# Minibinder design against a Tessaracoccus HPt domain-containing protein

This site on the HPt domain-containing protein from Tessaracoccus poses a mixed chemical problem. An extended N-terminal strand offers backbone hydrogen bonds, while the neighbouring helices present hydrophobic side chains among charged ones. A binder has to cover the greasy surface without burying charges unpaired.

Target sequence: MRASFSGGETADIDQFVAERRERVATTAISELRAAEAAELPALLHRLAGKLDSFGLPMAGEAVRELLGDLPGEASELSRRAHRIAALLSSEVAS

Starting 90-residue minibinder: GLIPVRELARRLESPDFFRLESLERDARGRRVTAFQTVPRARVAGFDPEDLMLLVAAHASRISDLRVTSATAEADGREIRVTGRFELLEQ

The two are predicted to dock like this:
């Protein structure tokens, strides 16, 4: 698999990253809201570095905190995942 | 002025997932190709486009450097991200 980018201006690159940040956030919100508790360890592992990298550090830290608290009671884990989705929704808008 | 190759490599280094492994300069010394190879296990959840954009974004914040292109390619257990840059005169 291959991806490429051609461009010379910082403003263009920033725009591409901002658009990707939006998509990363939107996808993560959907995944966190839909995830069964058994799916959360793998999902949180995938998200931990990615949210930080795309400028969503508050959500990234919350993801790492929940990941470090596993395993746990399923309904509590789901509630915490939904809180991360809400945090992420607020953070991406900022 | 010239930016030492070691300093350019340091400026492109990512704190989390990306480190510049080498720089290759053209014969004139003003255009460079740099690449970073990352084990896929280390960047689980990232596709090549994610990594390409992150490398380009990190590089774009270096004041004497302009990103002219970037590519990322998954190959076996690794993703190789290649950036092409122009060194700007001060």
């Amino acid at each position: 698999m291959r991806a490429s980018f051609s461009g010379g201006e910082t403003a263009d690159i920033d725009q591409f990253v901002a658009e990707r940040r939006e998509r990363v956030a939107t996808t993560a919100i959907s995944e966190l809201r839909a995830a069964e508790a058994a799916e959360l360890p793998a999902l949180l592992h995938r998200l931990a570095g990615k949210l930080d990298s795309f400028g969503l550090p508050m959500a990234g830290e919350a993801v790492r905190e929940l990941l470090g608290d596993l395993p746990g009671e399923a309904s509590e884990l789901s509630r915490r995942a939904h809180r991360i989705a809400a945090l992420l929704s607020s953070e991406v808008a900022s | 002025g010239l930016i030492p190759v070691r300093e350019l490599a340091r400026r492109l280094e990512s704190p989390d997932f990306f480190r510049l492994e080498s720089l290759e300069r053209d014969a004139r010394g003003r255009r460079v190709t740099a690449f970073q190879t990352v084990p896929r296990a280390r960047v689980a959840g990232f596709d090549p486009e994610d990594l390409m954009l992150l490398v380009a974004a990190h590089a774009s914040r270096i004041s004497d450097l302009r990103v002219t292109s970037a590519t990322a390619e998954a190959d076996g257990r690794e993703i190789r991200v290649t950036g092409r840059f122009e060194l700007l005169e001060q």

The binder lays its third strand along the target's strand and its second helix against the target's helices. All structures and binding effects here are model predictions, not experimental findings. Each mutant is made from, and compared with, the best design so far, and every mutation is on the binder.

Mutant 1 combines L54V, R61N and A72M. Leu54 packs against target Ser53 and Phe54, Arg61 forms a salt bridge with target Asp14, and Ala72 shares a backbone hydrogen bond with target Ala3. The mutant ranks far lower, and the model cannot place it reliably. Reduced packing, a lost charge pair or crowding at the strand could each be responsible.

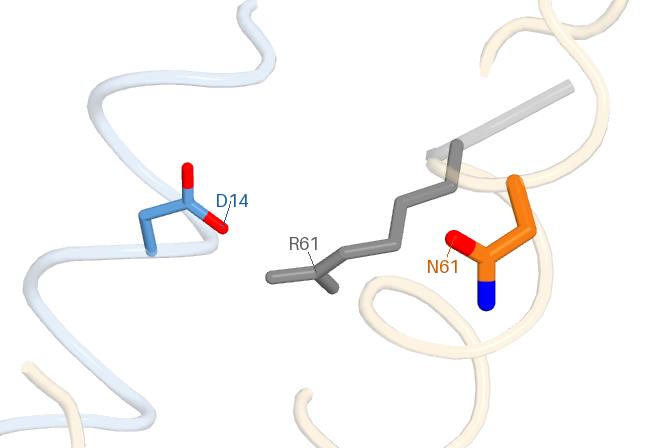
R61N near target Asp14, overlaid on the earlier pose, with the old side chain gray, the new one orange and target residues blue. In every panel, a dashed line is a polar contact in that particular model; the text goes by what most predictions agree on, which may be fewer bonds.

Mutant 2 carries R66Q and S69D in the third strand. Arg66 grazes target Gly8, and Ser69 brushes target Phe5, Ser6 and Gly7. Predicted affinity is much lower, with no dependable binding mode. Aspartate generally suits strands poorly, which may matter more than these faint contacts.

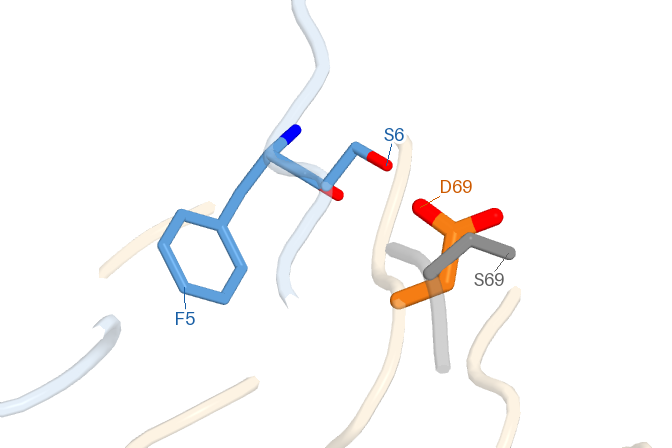
S69D with target Phe5 and Ser6.

Mutant 3 pairs E49N with R66E. Glu49 forms salt bridges with target Arg20 and Arg23, while Arg66 lies at the edge of the interface. The pair is predicted to destabilize the complex greatly, leaving the pose uncertain. Neutral asparagine cannot replace those salt bridges, though the charge reversal at 66 may also contribute.

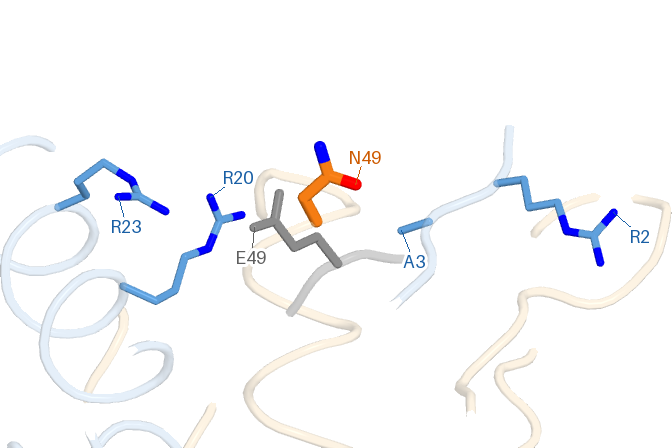
E49N overlaid on the earlier pose, with target Arg2, Ala3, Arg20 and Arg23.

Mutant 4 introduces A44S, G45N and P48R. Ala44 skims target His45 and Arg46, the Gly45 backbone hydrogen-bonds to target Lys50, and Pro48 rests on target Met1. By the model, it is far less likely to bind, and no clear pose emerges. Glycine and proline may set the shape of the turn into the second helix.

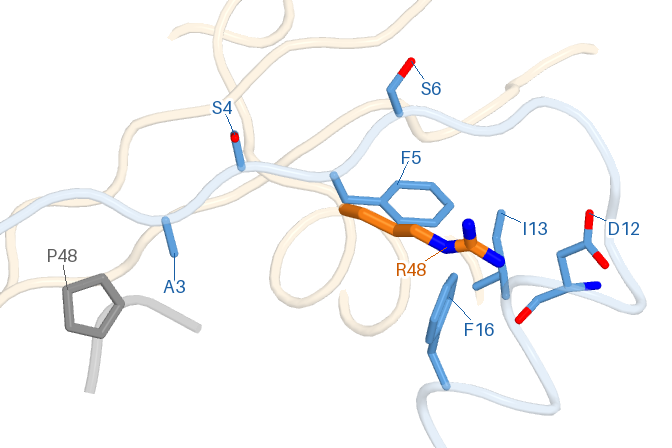
P48R overlaid on the earlier pose, with target residues including Ala3, Phe5, Ile13 and Phe16.

Mutant 5 has F17H and M52Y. Phe17, in a loop, only just reaches target Ser53, whereas Met52 lies across target Ala3, Ser4 and Phe5. It ranks far lower and lacks a trustworthy pose. A rigid ring may not fit where flexible methionine does, but F17H is not tested separately.

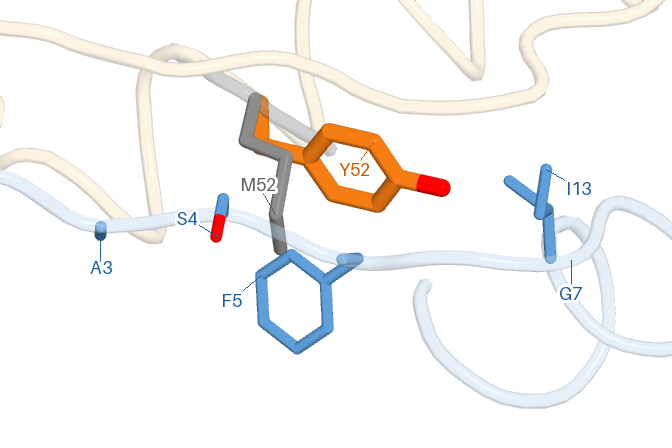
M52Y with target Ala3, Ser4, Phe5, Gly7 and Ile13.

Mutant 6 joins A44E to E73G. Ala44 sits lightly against target His45 and Arg46, and Glu73 packs against target Arg2. Predicted affinity falls steeply, and the placement is unreliable. Glycine removes the side chain that meets Arg2 and may loosen the strand; any attraction between Glu44 and target Arg46 is apparently insufficient.

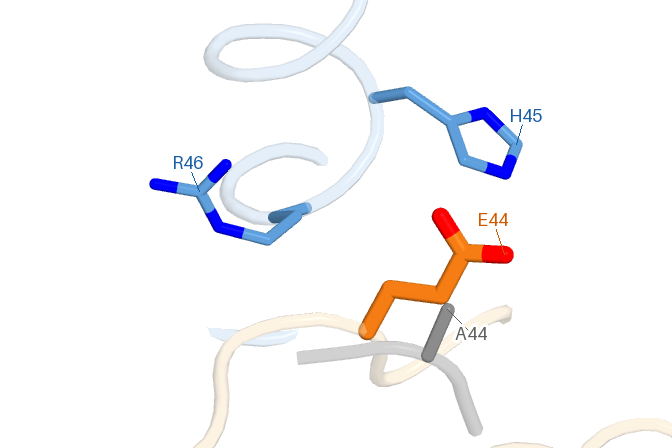
A44E overlaid on the earlier pose, with target His45 and Arg46.

Mutant 7 changes two glutamates, through E49F and E73D. Glu49 pairs with target Arg20 and Arg23, and Glu73 leans on target Arg2. The model finds binding much less likely and settles on no firm pose. Like asparagine, phenylalanine at 49 offers the arginines no countercharge, although the shorter acid at 73 could share the blame.

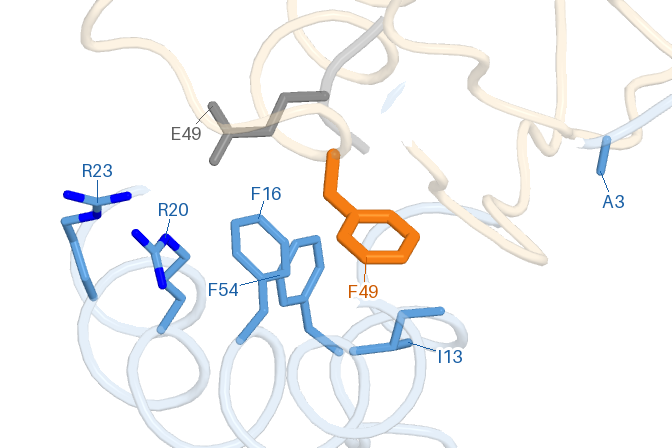
E49F with target residues including Phe16, Arg20, Arg23 and Phe54.

Mutant 8 combines R66I and A74S. Arg66 has only its glancing contact with target Gly8, and Ala74 hydrogen-bonds to target Met1 through the backbone. The ranking is far lower, without a credible pose. The contacts do not explain this. Every Arg66 replacement fares badly, but always alongside another mutation.

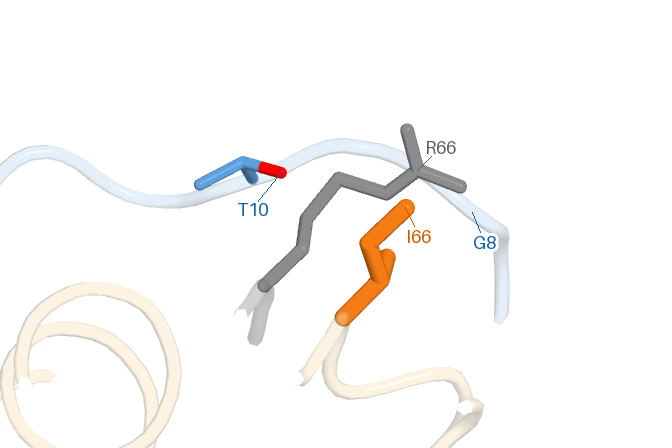
R66I with target Gly8 and Thr10.

Mutant 9 carries A57Y and T71S. Ala57, in the second helix, scarcely reaches target Ile13 and Val17, and Thr71 packs against target Ser4. Predicted affinity is higher, and this becomes the best design so far. Tyr57 packs against Val17, and Ser71 keeps the Ser4 contact. Binder Leu53 and Ala70 gain packing on target Phe16 and Phe5 respectively, while binder Ser60 draws back from target Thr10. The ring plausibly fills space that alanine leaves empty, though neither mutation is isolated.

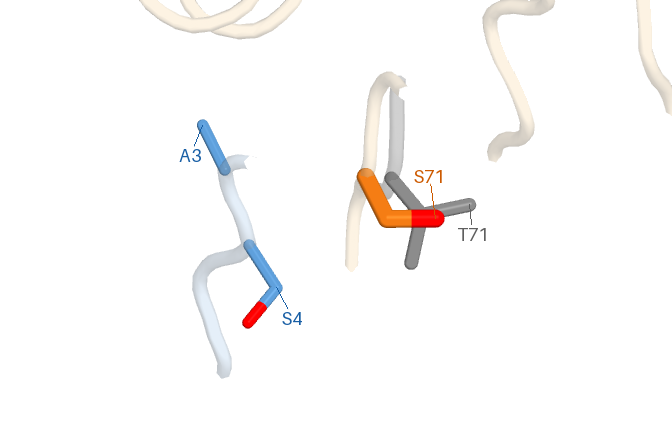
T71S with target Ala3 and Ser4.

Mutant 10 adds D47K and M52V. Asp47 forms a salt bridge with target Arg20, and Met52 covers target Ala3 to Phe5. These mutations are predicted to destabilize the complex severely, and its arrangement is unresolved. Lysine would put like charges together, and short, branched valine may match methionine's shape no better than tyrosine does.

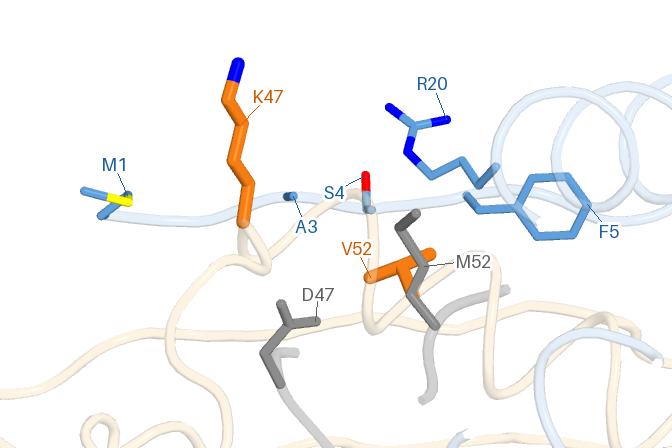
M52V and D47K with target Met1, Ala3, Ser4, Phe5 and Arg20.

Mutant 11 brings L54T, A56G and S60D into the second helix. Leu54 meets target Ser53 and Phe54, Ala56 meets target Phe5 and Ile13, and Ser60 grazes target Thr10 and Ile13. It ranks far lower, with no convincing placement. All three new residues favor helices less, and the first two give up nonpolar surface, so both fold and packing may suffer.

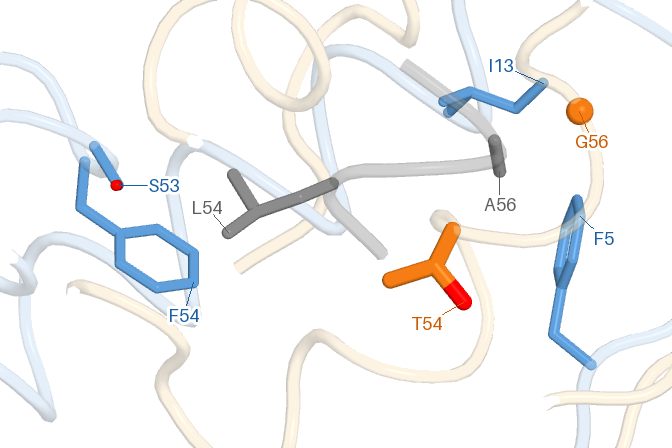
L54T and A56G overlaid on the earlier pose, with target Phe5, Ile13, Ser53 and Phe54.

Mutant 12 pairs F46L with S60T. Phe46 spreads over target Gly49, Lys50 and Ser53, and Ser60 lies loosely by target Thr10 and Ile13. Predicted affinity is lower. Leu46 keeps only the Lys50 packing, although Thr60 now packs against Ile13 and binder Val67 against target Phe5. These gains may not repay the loss of a flat ring over the exposed helix surface at Gly49.

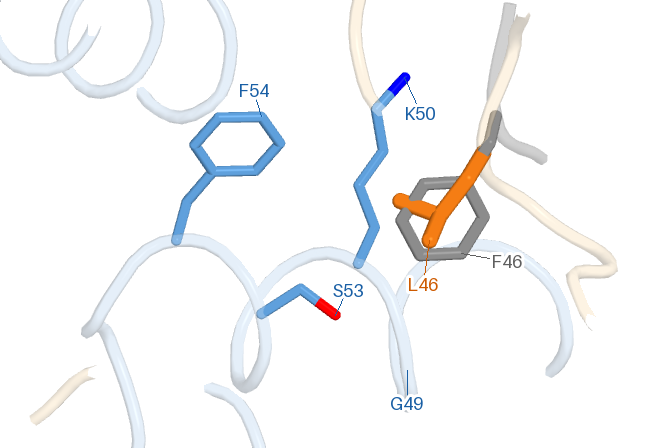
F46L with target Gly49, Lys50, Ser53 and Phe54.

Mutant 13 has F46M and V67P. Phe46 covers target Gly49, Lys50 and Ser53, and Val67 packs against target Ile13. Binding is far less likely by the model, which gives no reliable pose. The ring is again missing, and proline, lacking a backbone NH, may distort the pairing strand.

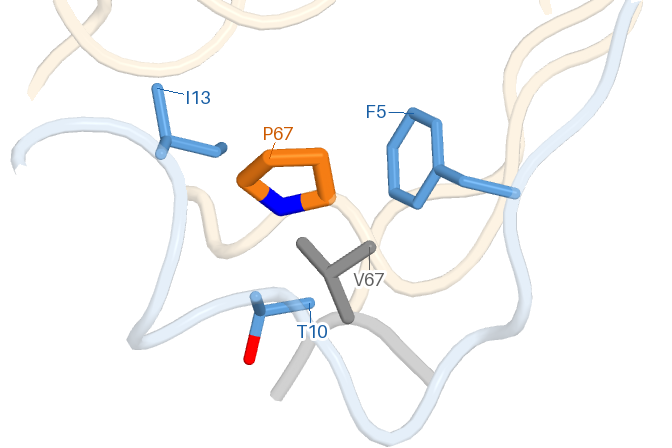
V67P with target Phe5, Thr10 and Ile13.

Mutant 14 introduces A44P, S69G and A72G. Ala44 brushes target Arg46, Ser69 now packs against target Ser6, and Ala72 hydrogen-bonds to target Ala3. The set is predicted to stabilize the complex and becomes the best design so far. Pro44 packs against target His45, Gly69 keeps only slight contact, and Gly72 retains the backbone bond. Binder Asp47, Glu49 and Val67 gain packing on target Met1, Ala3 and Phe5 respectively. Proline may stiffen the loop, and the glycines may let the strand settle, but their shares are unknown.

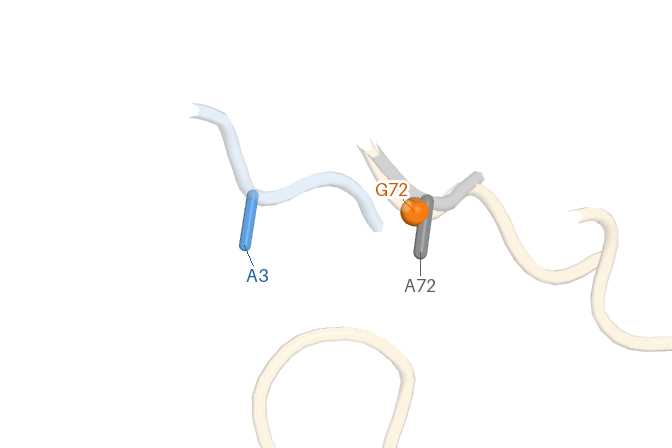
A72G with target Ala3.

Mutant 15 carries F35V in the second strand and V55A in the second helix. Neither original residue makes lasting contact with the target. It ranks higher and takes over as the best design so far. The new residues also stay clear of the target, but binder Leu53 gains packing on target Phe5. The effect is presumably indirect, perhaps a shift in how the helix sits on the binder's sheet.

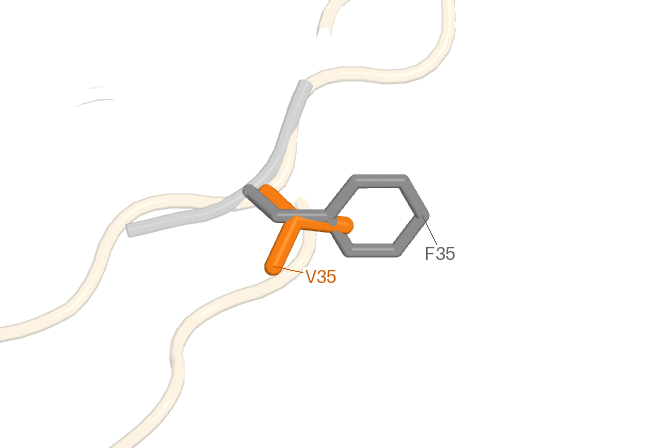
F35V, with no target residue near enough to draw.

Mutant 16 combines F18A in a loop with R25V in the first strand. Neither Phe18 nor Arg25 consistently touches the target. Predicted affinity is far lower, and the pose is no longer dependable. Interface contacts offer no explanation, though losing Phe18 could weaken the binder's own fold.

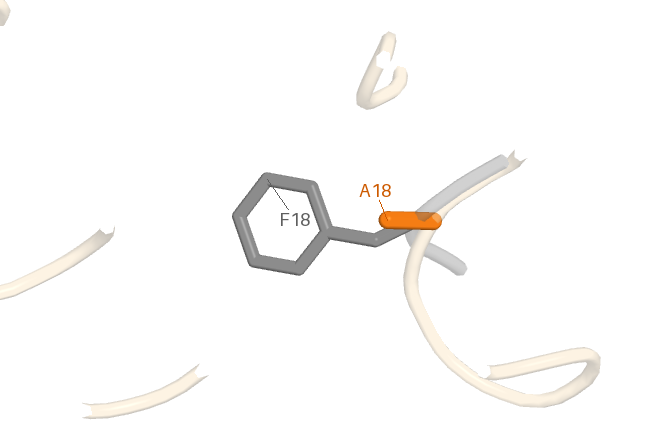
F18A overlaid on the earlier pose, with no target residue near enough to draw.

The best design overall is mutant 15, which carries F35V, A44P, V55A, A57Y, S69G, T71S and A72G. It ranks far higher than the start, and the model is confident of its interface.

Final sequence: GLIPVRELARRLESPDFFRLESLERDARGRRVTAVQTVPRARVPGFDPEDLMLLAAYHASRISDLRVTGASGEADGREIRVTGRFELLEQ

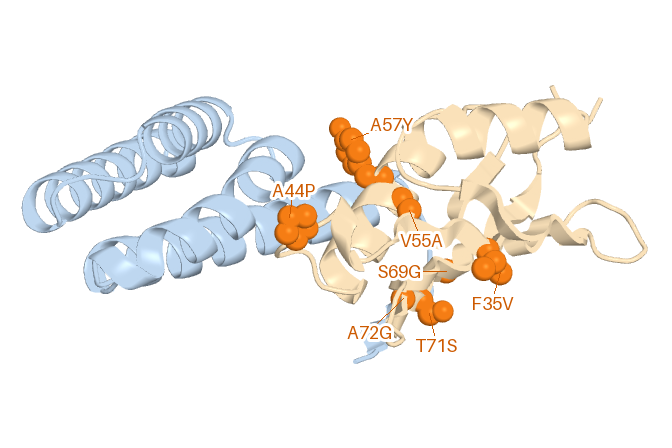
The final complex, with the target pale blue, the binder pale orange and side chains that differ from the start as orange spheres.

The predictions favor a binder that pairs its backbone at 68, 70 and 72 with target Gly7, Phe5 and Ala3, with small residues at 69, 71 and 72. Binder Met52, Leu53, Ala56 and Val67 supply nonpolar cover around target Phe5, Ile13 and Phe16, and Leu54 meets target Phe54. The favored design also sets Tyr57 on target Val17, Pro44 on target His45 and the ring of Phe46 over target Gly49.

Around this packing, the model favors acids at binder 47, 49 and 50 facing target Arg20, Arg23 and Lys50, with binder Arg61 opposite target Asp14. It disfavors mutants that remove these charge pairs, trim the helix's nonpolar face, replace Gly45 and Pro48, or put proline in the pairing strand. Because mutations always come in groups, these preferences are inferences about individual positions.